# Designing a minibinder for a bacterial Fic domain toxin

Our target is a bacterial Fic domain protein, the toxin component of a toxin-antitoxin system.

Target sequence: MNEFNNSIIIYQPHTDQPAIDVRIEGETVWLSQRQMGELFGVDVRTISEHLSNIFSSGELEKEATIRKFRIVRREGTRNVKRSVEHYNLDAIISVGYRVKSATATQFRIWATKRLREYLMQGYSINQQRLEQLGQRLISPVAQ

Starting binder: MSEPKKELMEELKYWALYKYFRAKNKLSEKEREELERKLGEALKEAEKEVVKAENEEELNKLFYKTNSRMMQILADILKRQ

Every structure here is predicted, and every effect on binding is computed from those models rather than measured.

## Helix 3 and its neighbours

Trial 1 makes three replacements in the binder's third helix: N60H, S68L and A75R. N60 hydrogen-bonds to target T105 and R108, S68 hydrogen-bonds to target E59, and A75 only grazes the target's G58–E59 loop. Where these replacements are made, the binder's predicted affinity climbs.

H60 keeps the bond to R108 and lies against target Y97, L68 rests on E59, and R75 forms a salt bridge with target E61. A long, positive side chain plausibly suits that acidic loop, though the three share the credit. This becomes the template, the best design so far, on which we build.

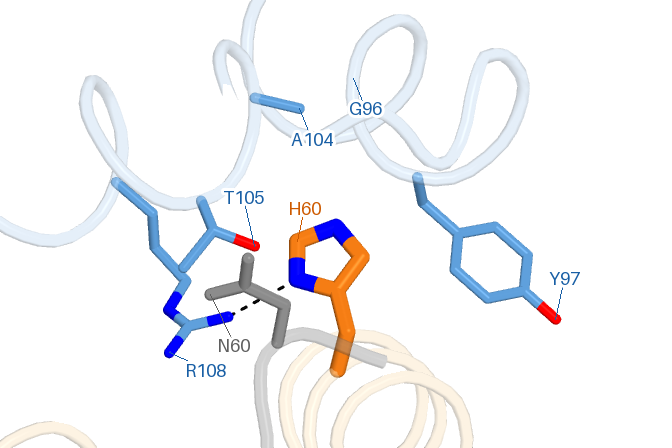
N60H beside target Y97, T105 and R108, with the old side chain gray, the new one orange and target residues blue. Only one of the repeated predictions is pictured each time, with dashes for its possible hydrogen bonds; only those that persist from model to model count as bonds in the text.

Trial 2 combines L17V, E36D and M71Q. L17 nestles among target L130, L133, G134 and L137; E36 pairs with target R136 and touches L137; M71 lies against target L60 and D90. Under these replacements, computed affinity moves sharply downward.

V17 picks up target L119 but loses G134 and L137, while D36 and Q71 keep their predecessors' partners. Valine may be too short for this hydrophobic patch, and glutamine too polar beside L60. The template stays.

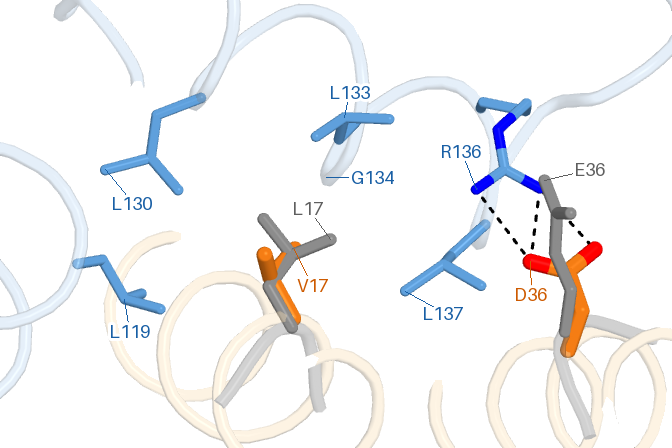
L17V and E36D with target L119, L130, L133, G134, R136 and L137.

Trial 3 is N67H alone, at a position where the template's asparagine makes no lasting contact with the target. In the predictions, N67H seems to enhance affinity.

The histidine ring settles against target I93, probably covering hydrophobic surface that the smaller amide leaves open. Farther along the helix, binder E57 and H60 now reach target S101. We carry H67 forward.

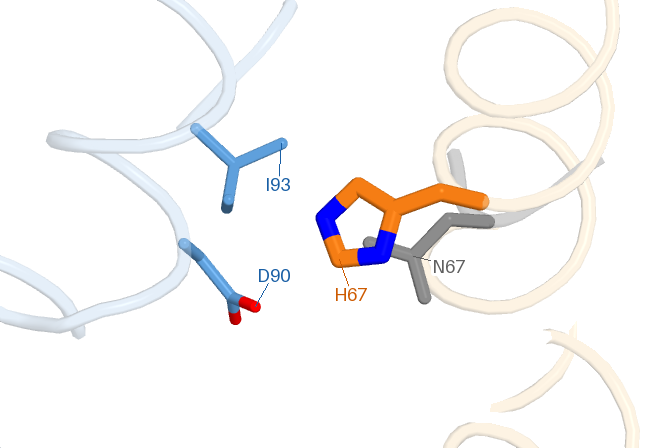
N67H near target D90 and I93.

Trial 4 brings H67S and R75N. H67 sits on target I93, while R75 hydrogen-bonds to the backbone of target G58 and E59 and leans on E61. So here's the deal with this variant: it is predicted to bind much worse.

S67 merely brushes target D90, and N75 hardly reaches target E61 and A64. Both side chains look too short to span the gap, so we keep the template.

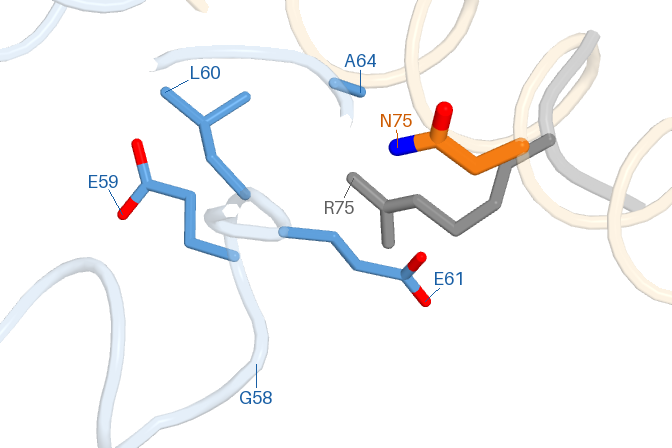
R75N beside target G58, E59, L60, E61 and A64.

## The aromatic rings and the residues around them

Trial 5 makes F21Y, L43V and L68I. F21 lies among target L119, Y123, I125 and L133; L43 touches target L137 and I138; L68 rests on target E59. Against the template, the modelled binding is far weaker.

Y21 and I68 keep the same partners, but V43 loses L137, and binder K44 comes away from I138. Thinner packing may contribute, as may a hydroxyl in a greasy pocket, but we cannot separate them. None is kept.

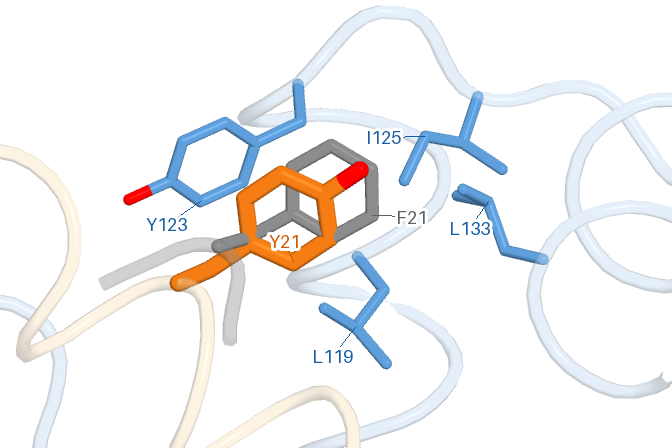
F21Y among target L119, Y123, I125 and L133.

Trial 6 pairs E36Y with H67R. In the template, E36 touches target L137 and H67 touches target I93. Where this pair is introduced, predicted affinity drops steeply.

Locally, things look attractive. R67 keeps I93 and adds a salt bridge to target D90 and a hydrogen bond to S94, while Y36 bonds to the backbone of target L133. But binder E57 and H60 let go of target S101, and H60 loses its bond to T105. Perhaps the larger residues disturb the seating of helix 3. The template stands.

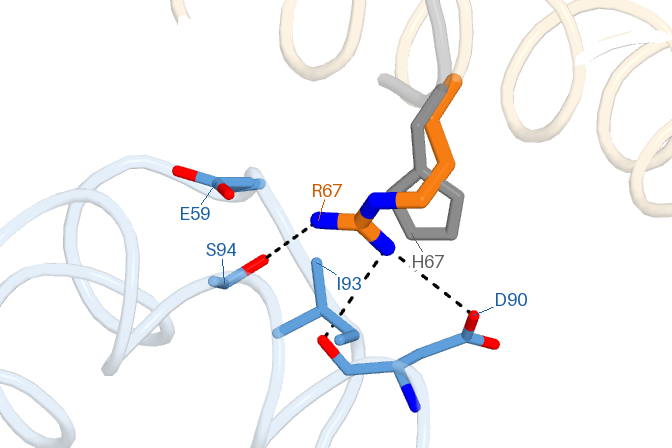
H67R with target E59, D90, I93 and S94.

Trial 7 takes H67R again, now with W15F. Besides H67 on target I93, this involves W15, which lies against target L89, I93, T112 and L115 and hydrogen-bonds to T112. Under these replacements, expected affinity moves a long way downward.

The complex cannot be modelled reliably, so we have no new contacts to read. Phenylalanine is smaller and lacks tryptophan's hydrogen-bond donor, which makes it a suspect, though it is not tested alone. We discard the pair.

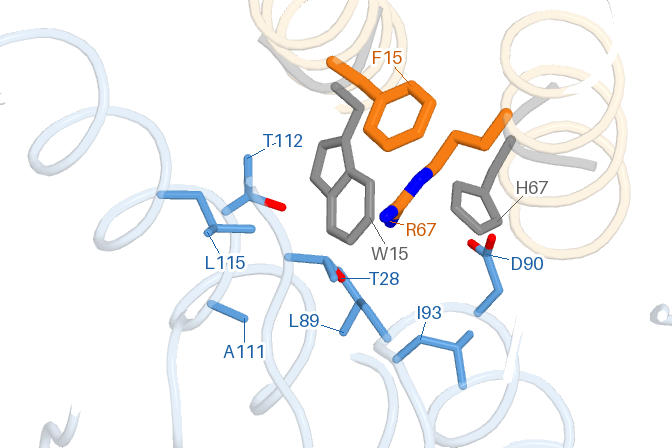
W15F and H67R with target L89, D90, I93, T112 and L115.

Trial 8 combines E36I, F63E and R75Y. E36 touches target L137, F63 lies against target R108, and R75 holds the target's loop from G58 to E61. Together they seem to diminish predicted affinity.

I36 touches target R136 and L137, and Y75 rests on target L60 and E61. E63 forms a salt bridge with R108, while binder E11 loses its own and W15 loses its bond to target T112. The new glutamate may simply compete for a partner already in use. The template is unchanged.

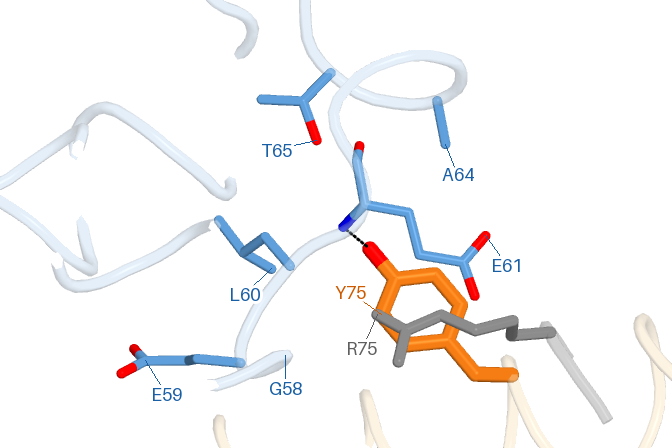
R75Y along target G58, E59, L60 and E61.

Trial 9 makes K19V and F63L. K19 has a salt bridge to target D90, and F63 leans on target R108. Here's how this variant comes out: it binds much worse in the model.

V19 loses steady touch with the target. L63 still meets R108, but binder H60 loses its bonds to target T105 and R108. The missing charge pair is a likely cost, and leucine may support arginine less well than a flat ring does. Neither is kept.

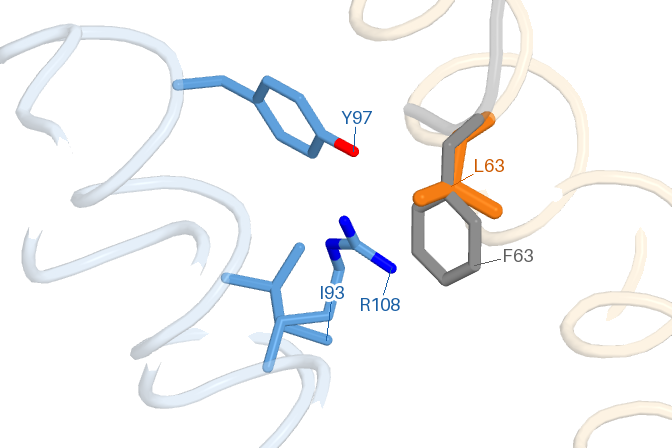
F63L near target I93, Y97 and R108.

## Contacts along helices 2 and 3

Trial 10 is H60T alone. H60 touches target S101 and hydrogen-bonds to T105 and R108. Compared with the template, predicted binding is much weaker.

Yet T60 keeps both hydrogen bonds and sits against target A104 and T105. The S101 contacts from binder positions 57 and 60 disappear, but the contacts don't clearly explain so large a fall. H60 stays for the next trial.

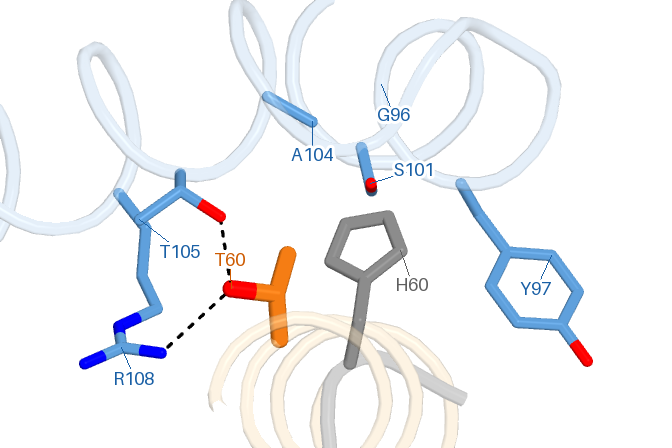
H60T with target S101, A104, T105 and R108.

Trial 11 is G40V, in helix 2, where the glycine just skims target L137. Where G40V is made, computed affinity falls a long way.

Valine does reach L137, but binder E36 loses that contact, W15 leaves target I93, and F21 loses its backbone bond to target Y123. There may be too little room for a branched side chain, so that the neighbours are pushed aside. We keep the glycine.

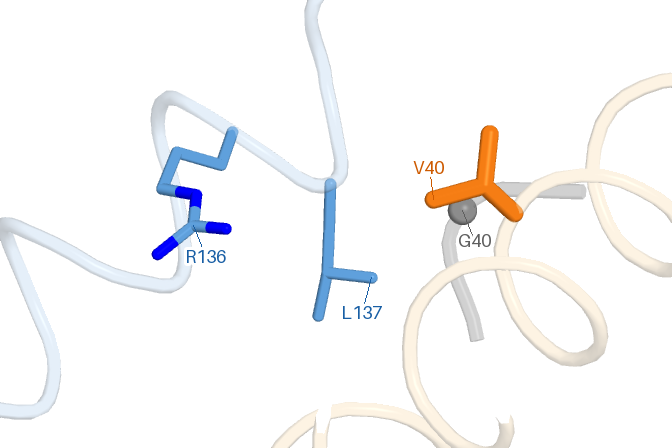
G40V beside target R136 and L137.

Trial 12 pairs H60E with M71I. H60 contacts target S101, T105 and R108, and M71 lies against target L60 and D90. Under this pair, predicted affinity moves upward.

E60 keeps only the bond to T105, I71 has the same partners as methionine, and binder E11 gains a hydrogen bond to target T112. Glutamate may like the positive surroundings of R108, or the stiffer isoleucine may fit more snugly; the contacts don't settle it. Both replacements enter the template.

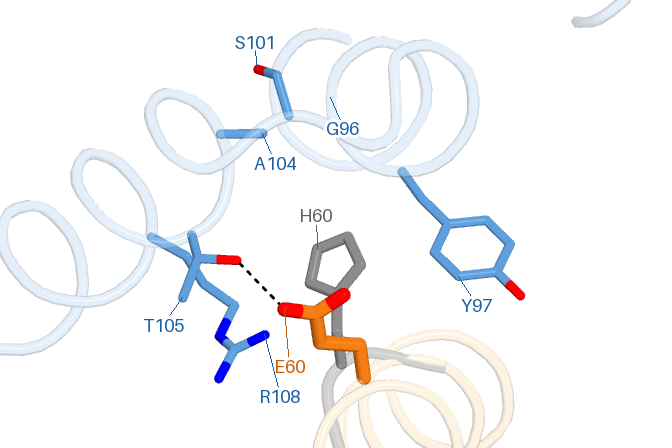
H60E near target S101, T105 and R108.

## Helix 1 and the margins of the interface

Trial 13 makes F21I and Y64W. F21 occupies the pocket of target L119, Y123, I125 and L133. Binder Y64 hydrogen-bonds to target E59 and R98 and lies against S94 and Y97. These replacements seem to diminish modelled affinity greatly.

I21 retains only L119. W64 adds contact with target I93 but gives up both hydrogen bonds. An underfilled pocket and a missing hydroxyl could each be responsible, and we keep neither change.

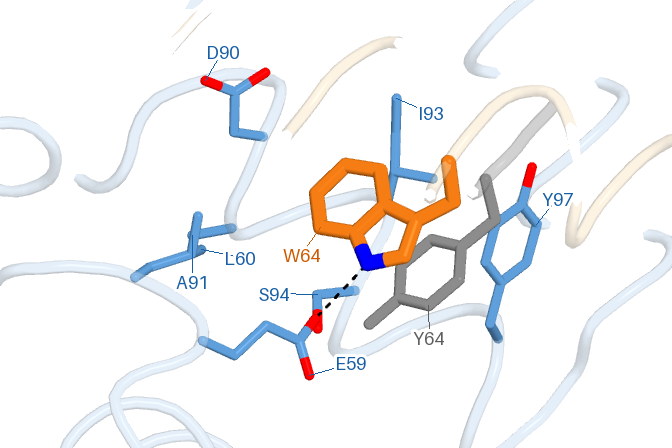
Y64W with target E59, I93, S94 and Y97.

Trial 14 is E47P, at a helix 2 glutamate that only grazes target I138. So here's the deal with E47P: it is expected to bind worse.

P47 makes no lasting contact, and binder K13 loses target Q135 and I138. Proline lacks the backbone hydrogen a helix needs, so it may distort the scaffold. The template holds.

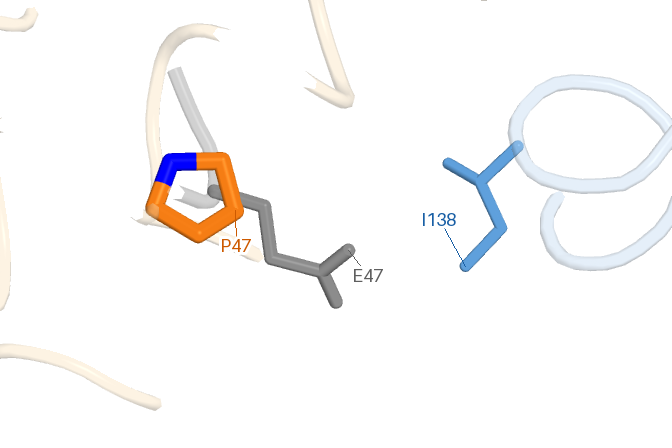
E47P near target I138.

Trial 15 is L8H, in helix 1, where the leucine has only a glancing contact with target R108. Set against the template, the prediction is far weaker binding.

H8 does not engage the target, while binder K13 loses target G134 and Q135, and Y14 loses target T112. Leucine may help hold helix 1 in place, though its own contacts don't explain the result. We retain L8.

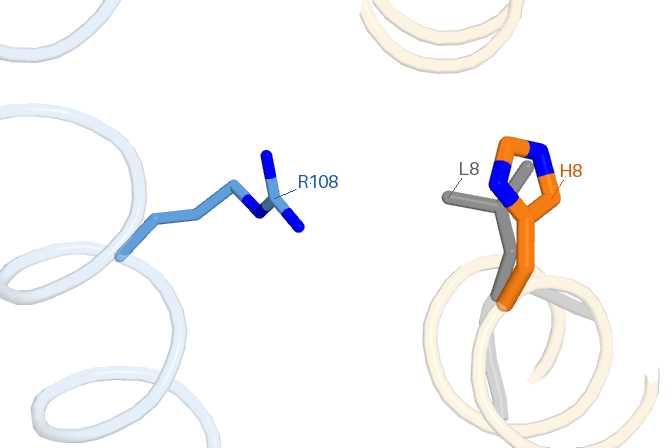
L8H near target R108.

Trial 16 combines K19E and F21Y. K19 pairs with target D90, and F21 fills its hydrophobic pocket around target Y123. Where these replacements are made, predicted affinity slides sharply.

E19 puts a negative charge close to D90, the binder shifts on the target, and Y21 loses target L119 and I125. Binder R22 takes over the salt bridge. Repulsion is a plausible cause, although F21Y also appears in the weaker variant of trial 5. Both are dropped.

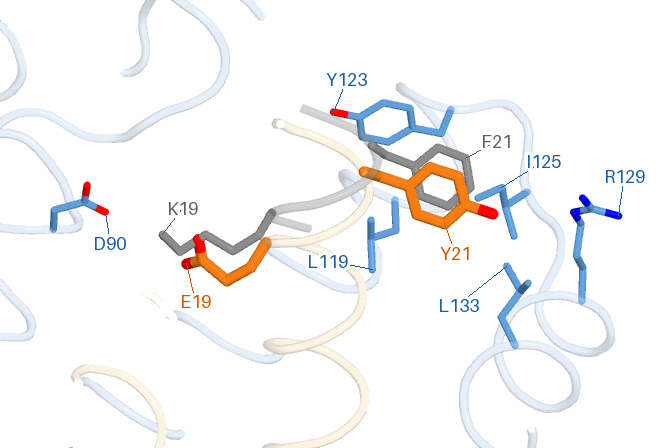
F21Y and K19E with target D90, L119, Y123, I125 and L133.

Trial 17 makes K19Y and I71H. K19 bridges to target D90, and I71 lies against target L60 and D90. Under these replacements, computed affinity moves far downward.

Both newcomers hydrogen-bond to D90, and H71 still touches L60. Those bonds probably fail to replace a charge pair, and histidine may be too polar beside the leucine. The template stays.

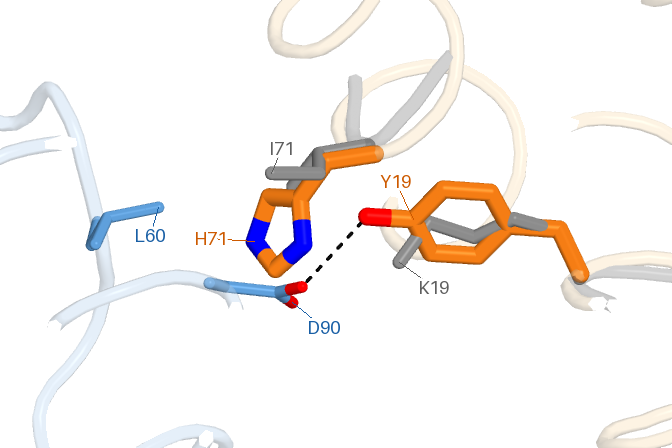
I71H and K19Y with target L60 and D90.

## The whole interface

The best design comes from trial 12 and differs from the start by N60E, N67H, S68L, M71I and A75R, all in helix 3. It is predicted to bind far better, with a confidently modelled interface.

Final binder: MSEPKKELMEELKYWALYKYFRAKNKLSEKEREELERKLGEALKEAEKEVVKAENEEELEKLFYKTHLRMIQILRDILKRQ

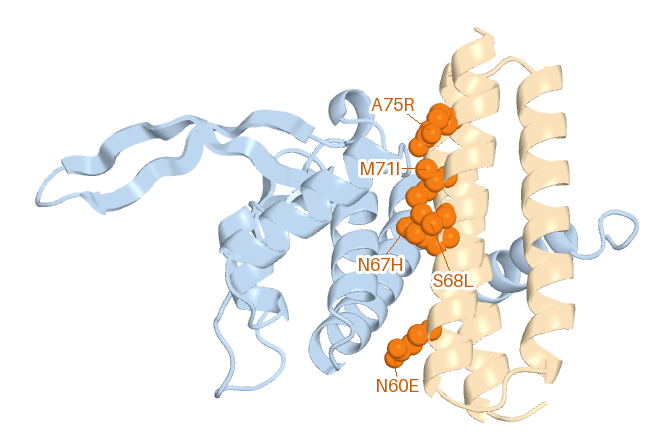
The final complex, with the target pale blue, the binder pale orange and the side chains that differ from the start as orange spheres.

So what does this target want? On binder helix 1, the predictions favor large hydrophobic side chains: W15 against target L89, I93 and L115, L17 against target L130, L133 and L137, and F21 in the pocket by target Y123. Alongside them, binder K19 supplies a positive charge for target D90, and binder E11 a negative one for target R108. On helix 2, they favor L43 against target L137 and I138, with glycine left at 40.

On helix 3, they favor histidine at 67 over target I93, a nonpolar residue at 71 beside target L60, and arginine at 75 to reach the acidic loop. The best design also has glutamate at 60 for target T105, the F63 ring against target R108, the Y64 hydroxyl for target E59 and R98, and leucine at 68. Most of these preferences come from grouped replacements, so individual credit is uncertain.

The predictions argue against shrinking the hydrophobic anchors, losing the positive charge at 19, and putting threonine at 60, valine at 40, proline at 47 or histidine at 8. They also favor judging a replacement by the whole interface, since a new salt bridge or hydrogen bond often comes with losses elsewhere.